Minibinder design against a Catenovulum DUF1904 protein

The target is a DUF1904 domain-containing protein from unclassified Catenovulum.

Target sequence: MPHLRLYAVSEAVAETLSETLLPELAQLTQSPLEDYNIQLIQSQFYQAGQKSQGNPQVEVLWFERALHIQNKCAKAITNALLPYYENTDIQVAFTVIGHKQYYINGEHF

Starting minibinder sequence: EELTENDKELLREQGRYTAFMLKVKLDRARRNGASEEERQQIVRDFIEFANGQDPYIREGAFEAARKVLAAQ

This is the structural model for those sequences.
Amino acid sequence: MPHLRLYAVSEAVAETLSETLLPELAQLTQSPLEDYNIQLIQSQFYQAGQKSQGNPQVEVLWFERALHIQNKCAKAITNALLPYYENTDIQVAFTVIGHKQYYINGEHF
Amino acid sequence: EELTENDKELLREQGRYTAFMLKVKLDRARRNGASEEERQQIVRDFIEFANGQDPYIREGAFEAARKVLAAQ
């Protein structure tokens, strides 16, 4: 972990970001690249009682980082999506979990 | 830019996660019948990575790694 969940993003873009964005994020956070992955989430958006297209949305599930690092990551994610989604509002959210909330093979650190 | 005490603790916690990943890799290697040399390489890779990090990440990593290695 971190895990990046992508909504309203195409499979082709997600694949590209796994080769380009993830190395940049790993460098910004001083984390091994192998800790990062992208999860593409199939979803349907609704607004005002109707189906909507939604905007590209990225949820980063991670252990807390300093705000200035988080800001750099949010900018990097936005800049990576912008060429593919120029007329949208690109949304980035960070979901912070504690070390006792993340288990690998039944154990936490 | 000056690190707050909270920023330092976040970096230490990041280092502790690196040591947890060392445990995960060693446990996987043991399950897969890895040689002693293969397991030693996992440890050397961890040491090399941690030594290249921020001092607080490195501190947290080596502090937690002592418990991981003692349990081997």

All structures here are computed, so every effect on binding is a prediction rather than a measurement.

The first candidate carries p.Thr18Arg in binder helix 1 and is a better predicted binder than the starting design. Threonine has no lasting contact with the target, whereas arginine lies against target Pro32 and forms a salt bridge with target Asp35. Its reach and positive charge appear to outweigh a lost hydrogen bond between binder Tyr17 and the backbone of target Met1. This candidate becomes the current lead.

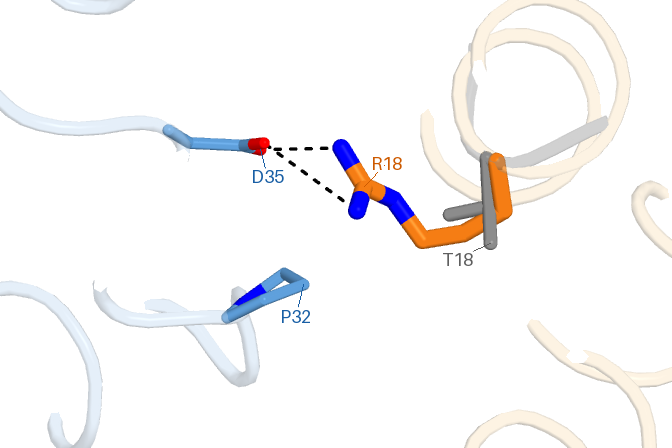
The p.Thr18Arg site, with the old side chain gray, the new one orange, and target Pro32 and Asp35 blue. In every panel, a dashed line is a polar contact in that particular model; only those that persist from model to model count as bonds in the text.

With p.Glu13Lys, also in helix 1, the candidate ranks level with the current lead. Glutamate only grazes target His99 and Phe109, and lysine grazes Phe109 alone. So little contact may be why a charge reversal is tolerated. The mutation is not kept.

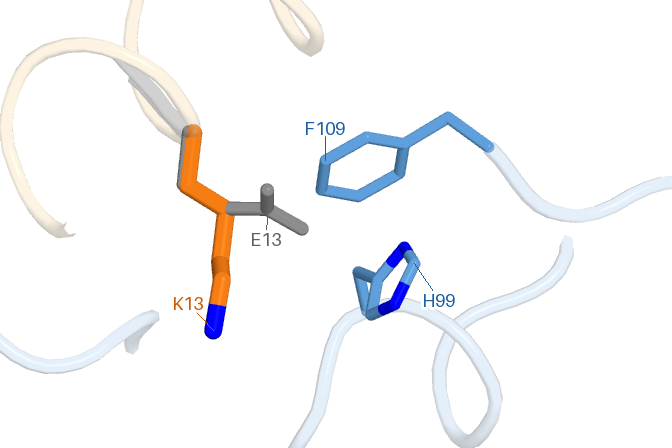
The p.Glu13Lys site with target His99 and Phe109.

The mutation p.Lys23Phe is a predicted loss. The helix 1 lysine forms a salt bridge with target Glu107. Phenylalanine still rests against that glutamate but cannot complement its charge, which suggests that the ion pair matters more here than contact alone. Binder Lys23 stays.

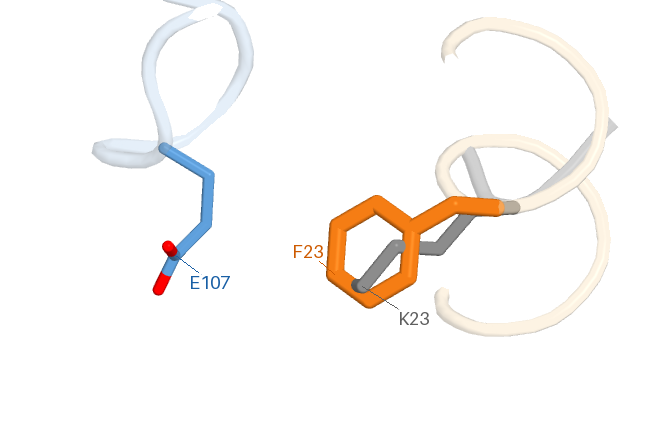
The p.Lys23Phe site with target Glu107.

A candidate bearing p.Leu10Phe comes out behind in the prediction. Early in helix 1, leucine sits against target Glu64 and Arg65, and phenylalanine keeps both while extending to target Ala66. The added contact brings no benefit, perhaps because a rigid ring fits this loop less well than branched leucine, which is retained.

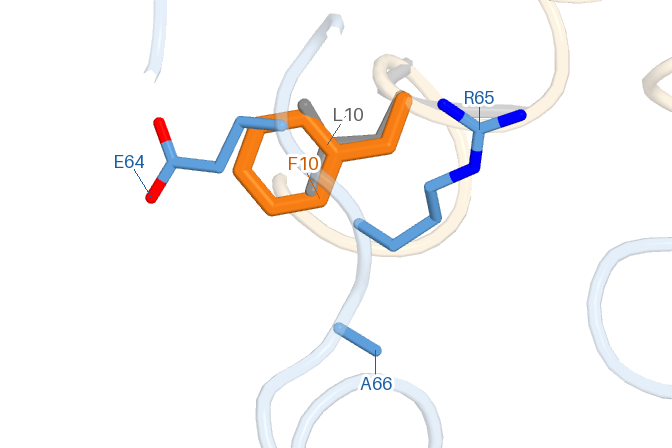
The p.Leu10Phe site with target Glu64, Arg65 and Ala66.

The pair p.Gln14Asn + p.Gln53Arg gives a predicted gain. In helix 1, binder Gln14 hydrogen-bonds to the backbone of target Thr29 and Gln30, while the shorter asparagine keeps only the bond to Thr29. In the loop after helix 2, arginine settles against target Gln30, which binder Gln53 hardly reaches. Either a neater fit at position 14 or the new packing could be responsible, as neither mutation is tested alone. Both enter the current lead, joining Arg18.

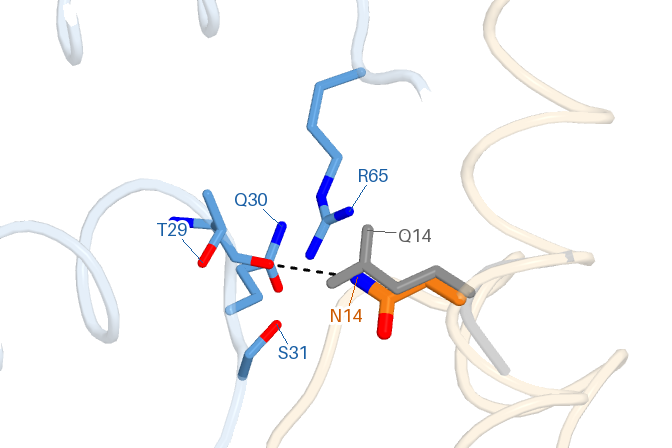
The p.Gln14Asn site with target Thr29, Gln30, Ser31 and Arg65.

Combining p.Asn14Tyr + p.Phe49Met yields a far poorer predicted binder. Tyrosine gives up the backbone bond to target Thr29, instead hydrogen-bonding to target Ser31 and lying against it and Arg65. In helix 2, methionine loses phenylalanine's packing with target Ser31 and Pro32 and finds no stable replacement. Binder Arg16 also leaves target Phe109. New contacts from binder Glu13 and Arg53 apparently cannot compensate, and both mutations are discarded.

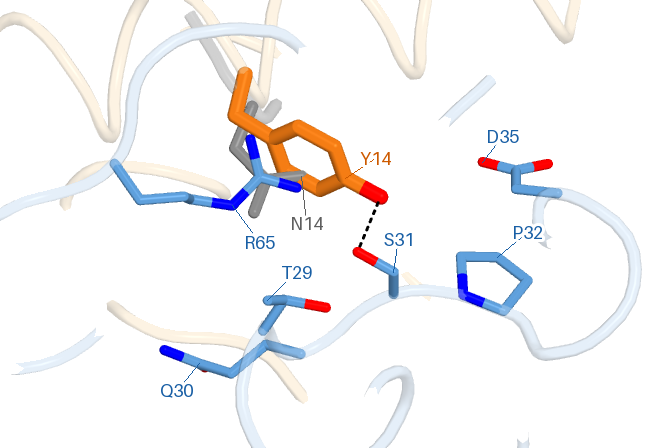
The p.Asn14Tyr site with target residues including Thr29, Ser31 and Arg65.

Introducing p.Asn6His leaves the prediction essentially unchanged. Near the start of helix 1, asparagine makes no consistent contact, while histidine hydrogen-bonds to target Glu64. A bond at the edge of an interface may do little more than replace one with water. The current lead keeps Asn6.

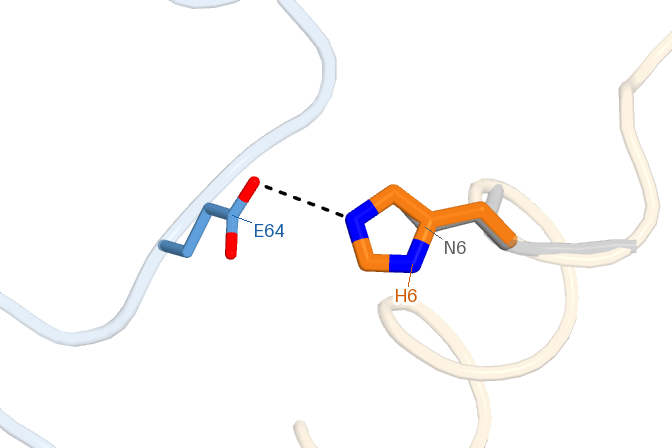
The p.Asn6His site with target Glu64.

The candidate with p.Glu1His is about as likely to bind as the current lead, by the model. At the binder's N-terminus, glutamate has no regular partner, and histidine leans on target His68. Chain ends are often mobile, which could make this contact worth little. It is not carried forward.

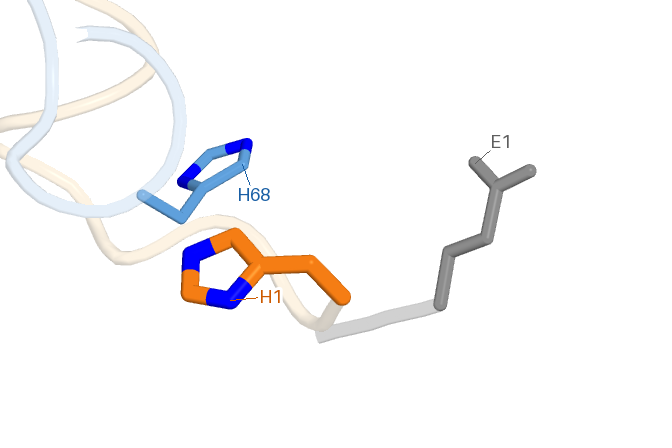
The p.Glu1His site with target His68, the old binder overlaid on the new pose.

Together, p.Leu10Thr + p.Tyr17His rank far worse. The smaller threonine keeps target Arg65 but loses Glu64. In the middle of helix 1, histidine retains tyrosine's contact with target Phe63 but exchanges Phe109 for His99 and Tyr102. Binder Asn14 also loses its bond to target Thr29. Shrinking both side chains plausibly loosens the fit of the helix, though the cost cannot be divided between them. Neither is adopted.

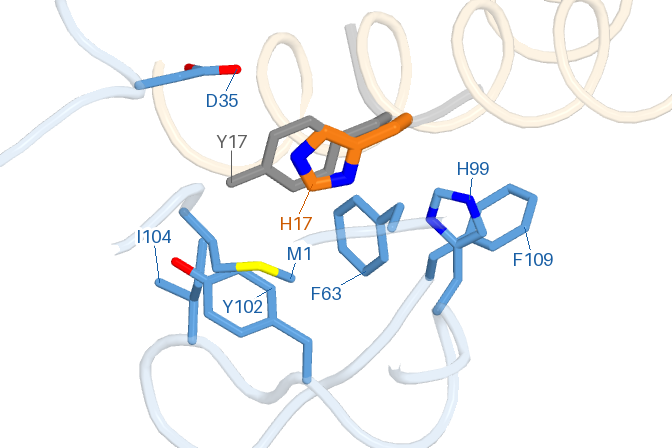
The p.Tyr17His site with target residues including Phe63, His99, Tyr102 and Phe109.

By the model, p.Leu10Met makes the design less likely to bind. Like phenylalanine, methionine adds target Ala66 to leucine's contacts with Glu64 and Arg65, and binder Tyr17 gains target Tyr102. These contacts do not explain the decline. Leucine may simply fit better, with less flexibility to give up than methionine, and it remains in place.

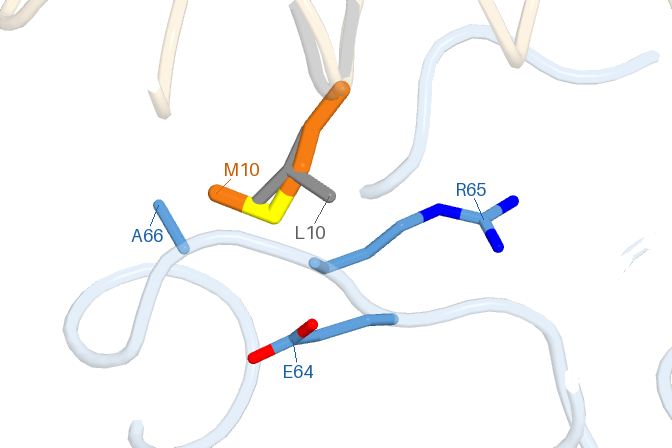
The p.Leu10Met site with target Glu64, Arg65 and Ala66.

The combination p.Asp7Asn + p.Asn14Glu is a predicted loss. Binder position 7, in helix 1, only brushes target Ala66 with either residue. Glutamate at 14 trades the backbone bond to target Thr29 for a salt bridge with target Arg65, and binder Arg53 comes away from target Gln30. Position 14 is the likelier cause, since a carboxylate cannot donate a hydrogen bond as an amide can, but it is not isolated. The current lead stands.

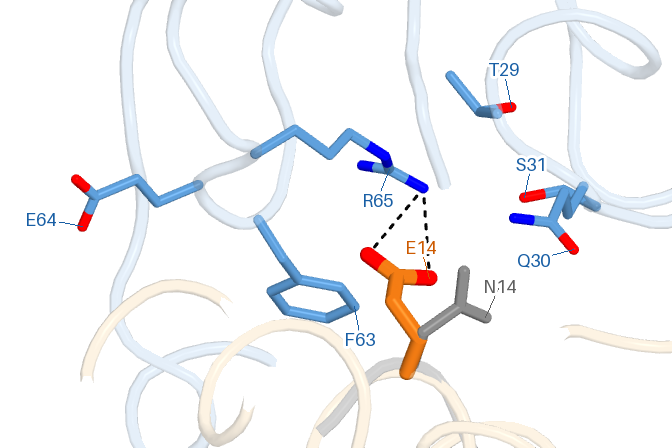
The p.Asn14Glu site with target residues including Thr29, Gln30 and Arg65.

With p.Arg18Thr + p.Val24Met, the candidate ranks worse and is set aside. Returning to threonine removes the salt bridge with target Asp35 and most of the contact with Pro32. Further along helix 1, methionine meets target Ile104 as valine does. The earlier predicted gain from arginine alone points to the reversion as the cause, leaving methionine's own effect unknown.

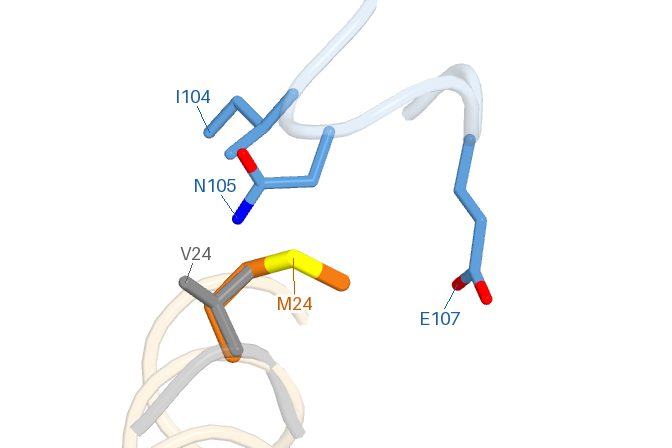
The p.Val24Met site with target Ile104, Asn105 and Glu107.

The single mutation p.Phe49Arg comes out far behind in the prediction. Arginine forms a salt bridge with target Glu34 but abandons the ring's packing against Ser31 and Pro32. Target Gln30 also loses its contact with binder Arg53 and its hydrogen bond to the backbone of binder Asp54. Phenylalanine, which is kept, may therefore help seat the neighboring binder loop as well as cover the proline.

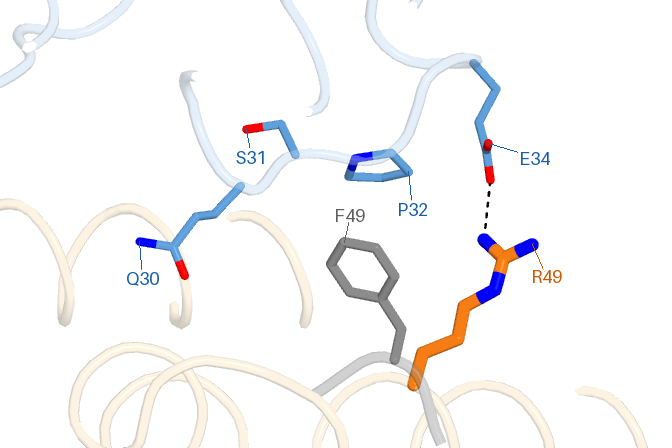
The p.Phe49Arg site with target Gln30, Ser31, Pro32 and Glu34.

A candidate carrying p.Arg18Glu + p.Phe20Met is much less likely to bind, by the model. Glutamate still touches target Pro32 but puts a negative charge beside Asp35, where arginine made a salt bridge. Methionine, also in helix 1, keeps the ring's contacts with target Ile104, His108 and Phe109 but loses Glu107. The bond from binder Asn14 to target Thr29 disappears too. Charge repulsion fits the other results at position 18, although removing the ring may add to the cost. Both mutations are dropped.

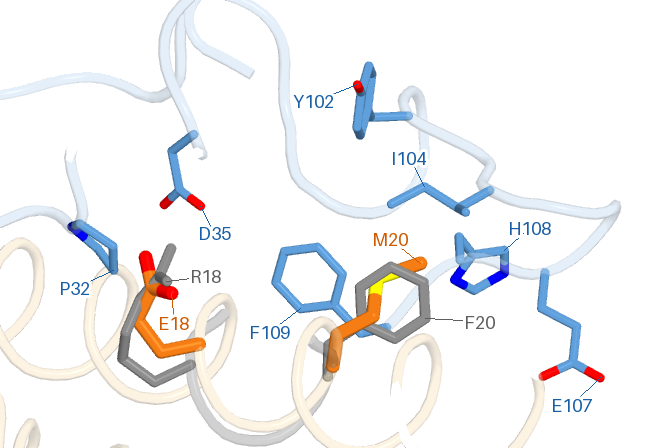
The p.Arg18Glu + p.Phe20Met sites with target residues including Pro32, Asp35, Ile104, Glu107 and Phe109.

For p.Tyr17Ser + p.Arg53Asn, the result is a large predicted loss. Serine still meets target Phe63 but no longer Phe109, and asparagine replaces arginine's packing against target Gln30 with a bond to its backbone. Among other shifts, binder Arg18 loses its salt bridge with target Asp35, and binder Leu10 swaps target Arg65 for Ala66. Removing the aromatic ring may unsettle helix 1, but the loop mutation could also contribute. Neither is retained.

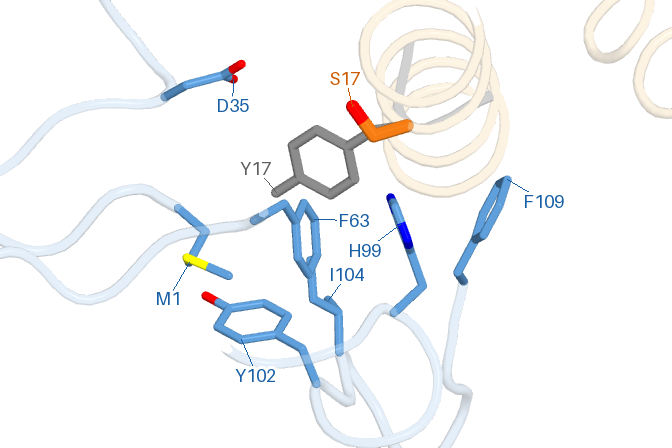
The p.Tyr17Ser site with target residues including Asp35, Phe63 and Phe109.

The pairing p.Glu13Lys + p.Ile57Met comes out about even in the prediction. Lysine again only skims target Phe109, and methionine in helix 3 takes over isoleucine's contact with target Gln30. Binder Asn14 moves from target Thr29 to hydrogen bonds with Arg65 and the Glu64 backbone, possibly a fair exchange. The current lead is unchanged.

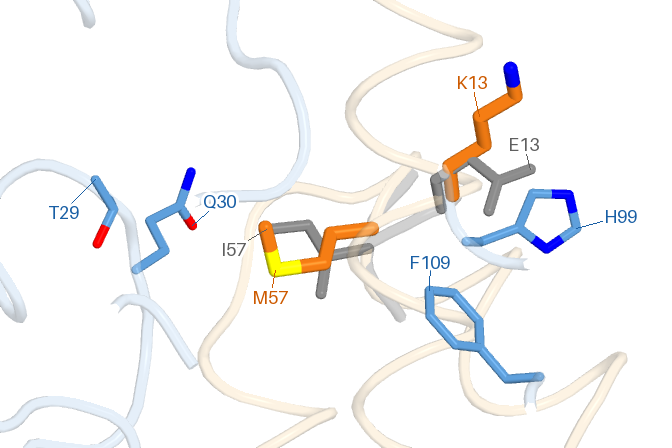
The p.Glu13Lys + p.Ile57Met sites with target Thr29, Gln30, His99 and Phe109.

The mutation p.Phe49Trp produces a far poorer predicted binder. Tryptophan keeps target Pro32 but loses Ser31, while binder Arg16 parts from target Phe109 and binder Arg53 from target Gln30. Being aromatic seems insufficient here, and the larger ring may shift how the binder sits. Phenylalanine stays.

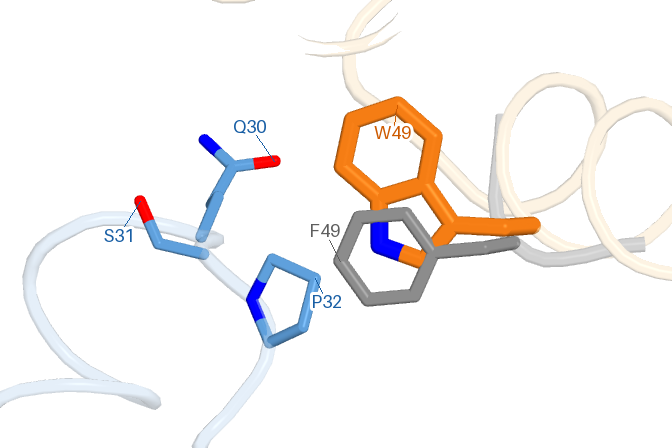
The p.Phe49Trp site with target Gln30, Ser31 and Pro32.

The best design overall carries p.Gln14Asn + p.Thr18Arg + p.Gln53Arg. It is a far better predicted binder than the starting design, and its interface is modeled with confidence.

Final sequence: EELTENDKELLRENGRYRAFMLKVKLDRARRNGASEEERQQIVRDFIEFANGRDPYIREGAFEAARKVLAAQ

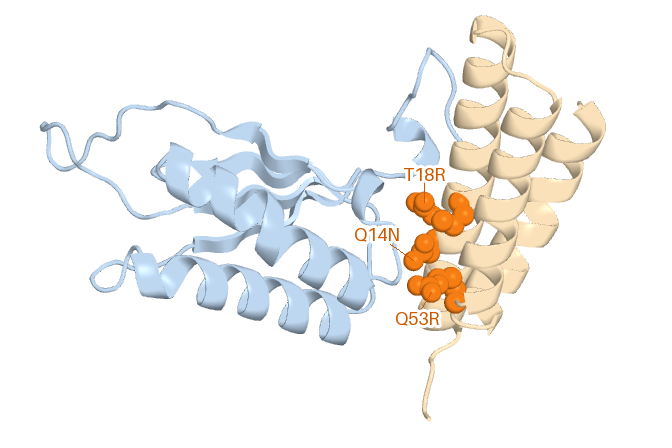
The final complex, with the target pale blue, the binder pale orange and side chains that differ from the start as orange spheres.

The predictions favor a binder whose first helix matches the target's acidic residues with positive charges. The clearest cases are binder Arg18 at target Asp35 and binder Lys23 at target Glu107. They also favor closely fitted hydrophobic side chains: binder Leu10 against target Glu64 and Arg65, and especially binder Phe49 against target Ser31 and Pro32. Evidence from paired mutations alone supports binder Tyr17 at target Phe63 and Phe109, binder Phe20 on the target loop from Ile104 to Phe109, and binder Asn14 and Arg53 at the target's Thr29 backbone and Gln30, respectively.

The predictions argue against a negative charge near target Asp35, against replacing binder Leu10 or Phe49 even with the similar residues tried, and, less directly, against shrinking binder Tyr17. The mutations tried at binder positions 1, 6, 13 and 57 make little difference. New contacts at the periphery bring no predicted gain, and candidates that obtain a salt bridge by giving up the packing of Phe49 or the hydrogen bond of Asn14 rank worse.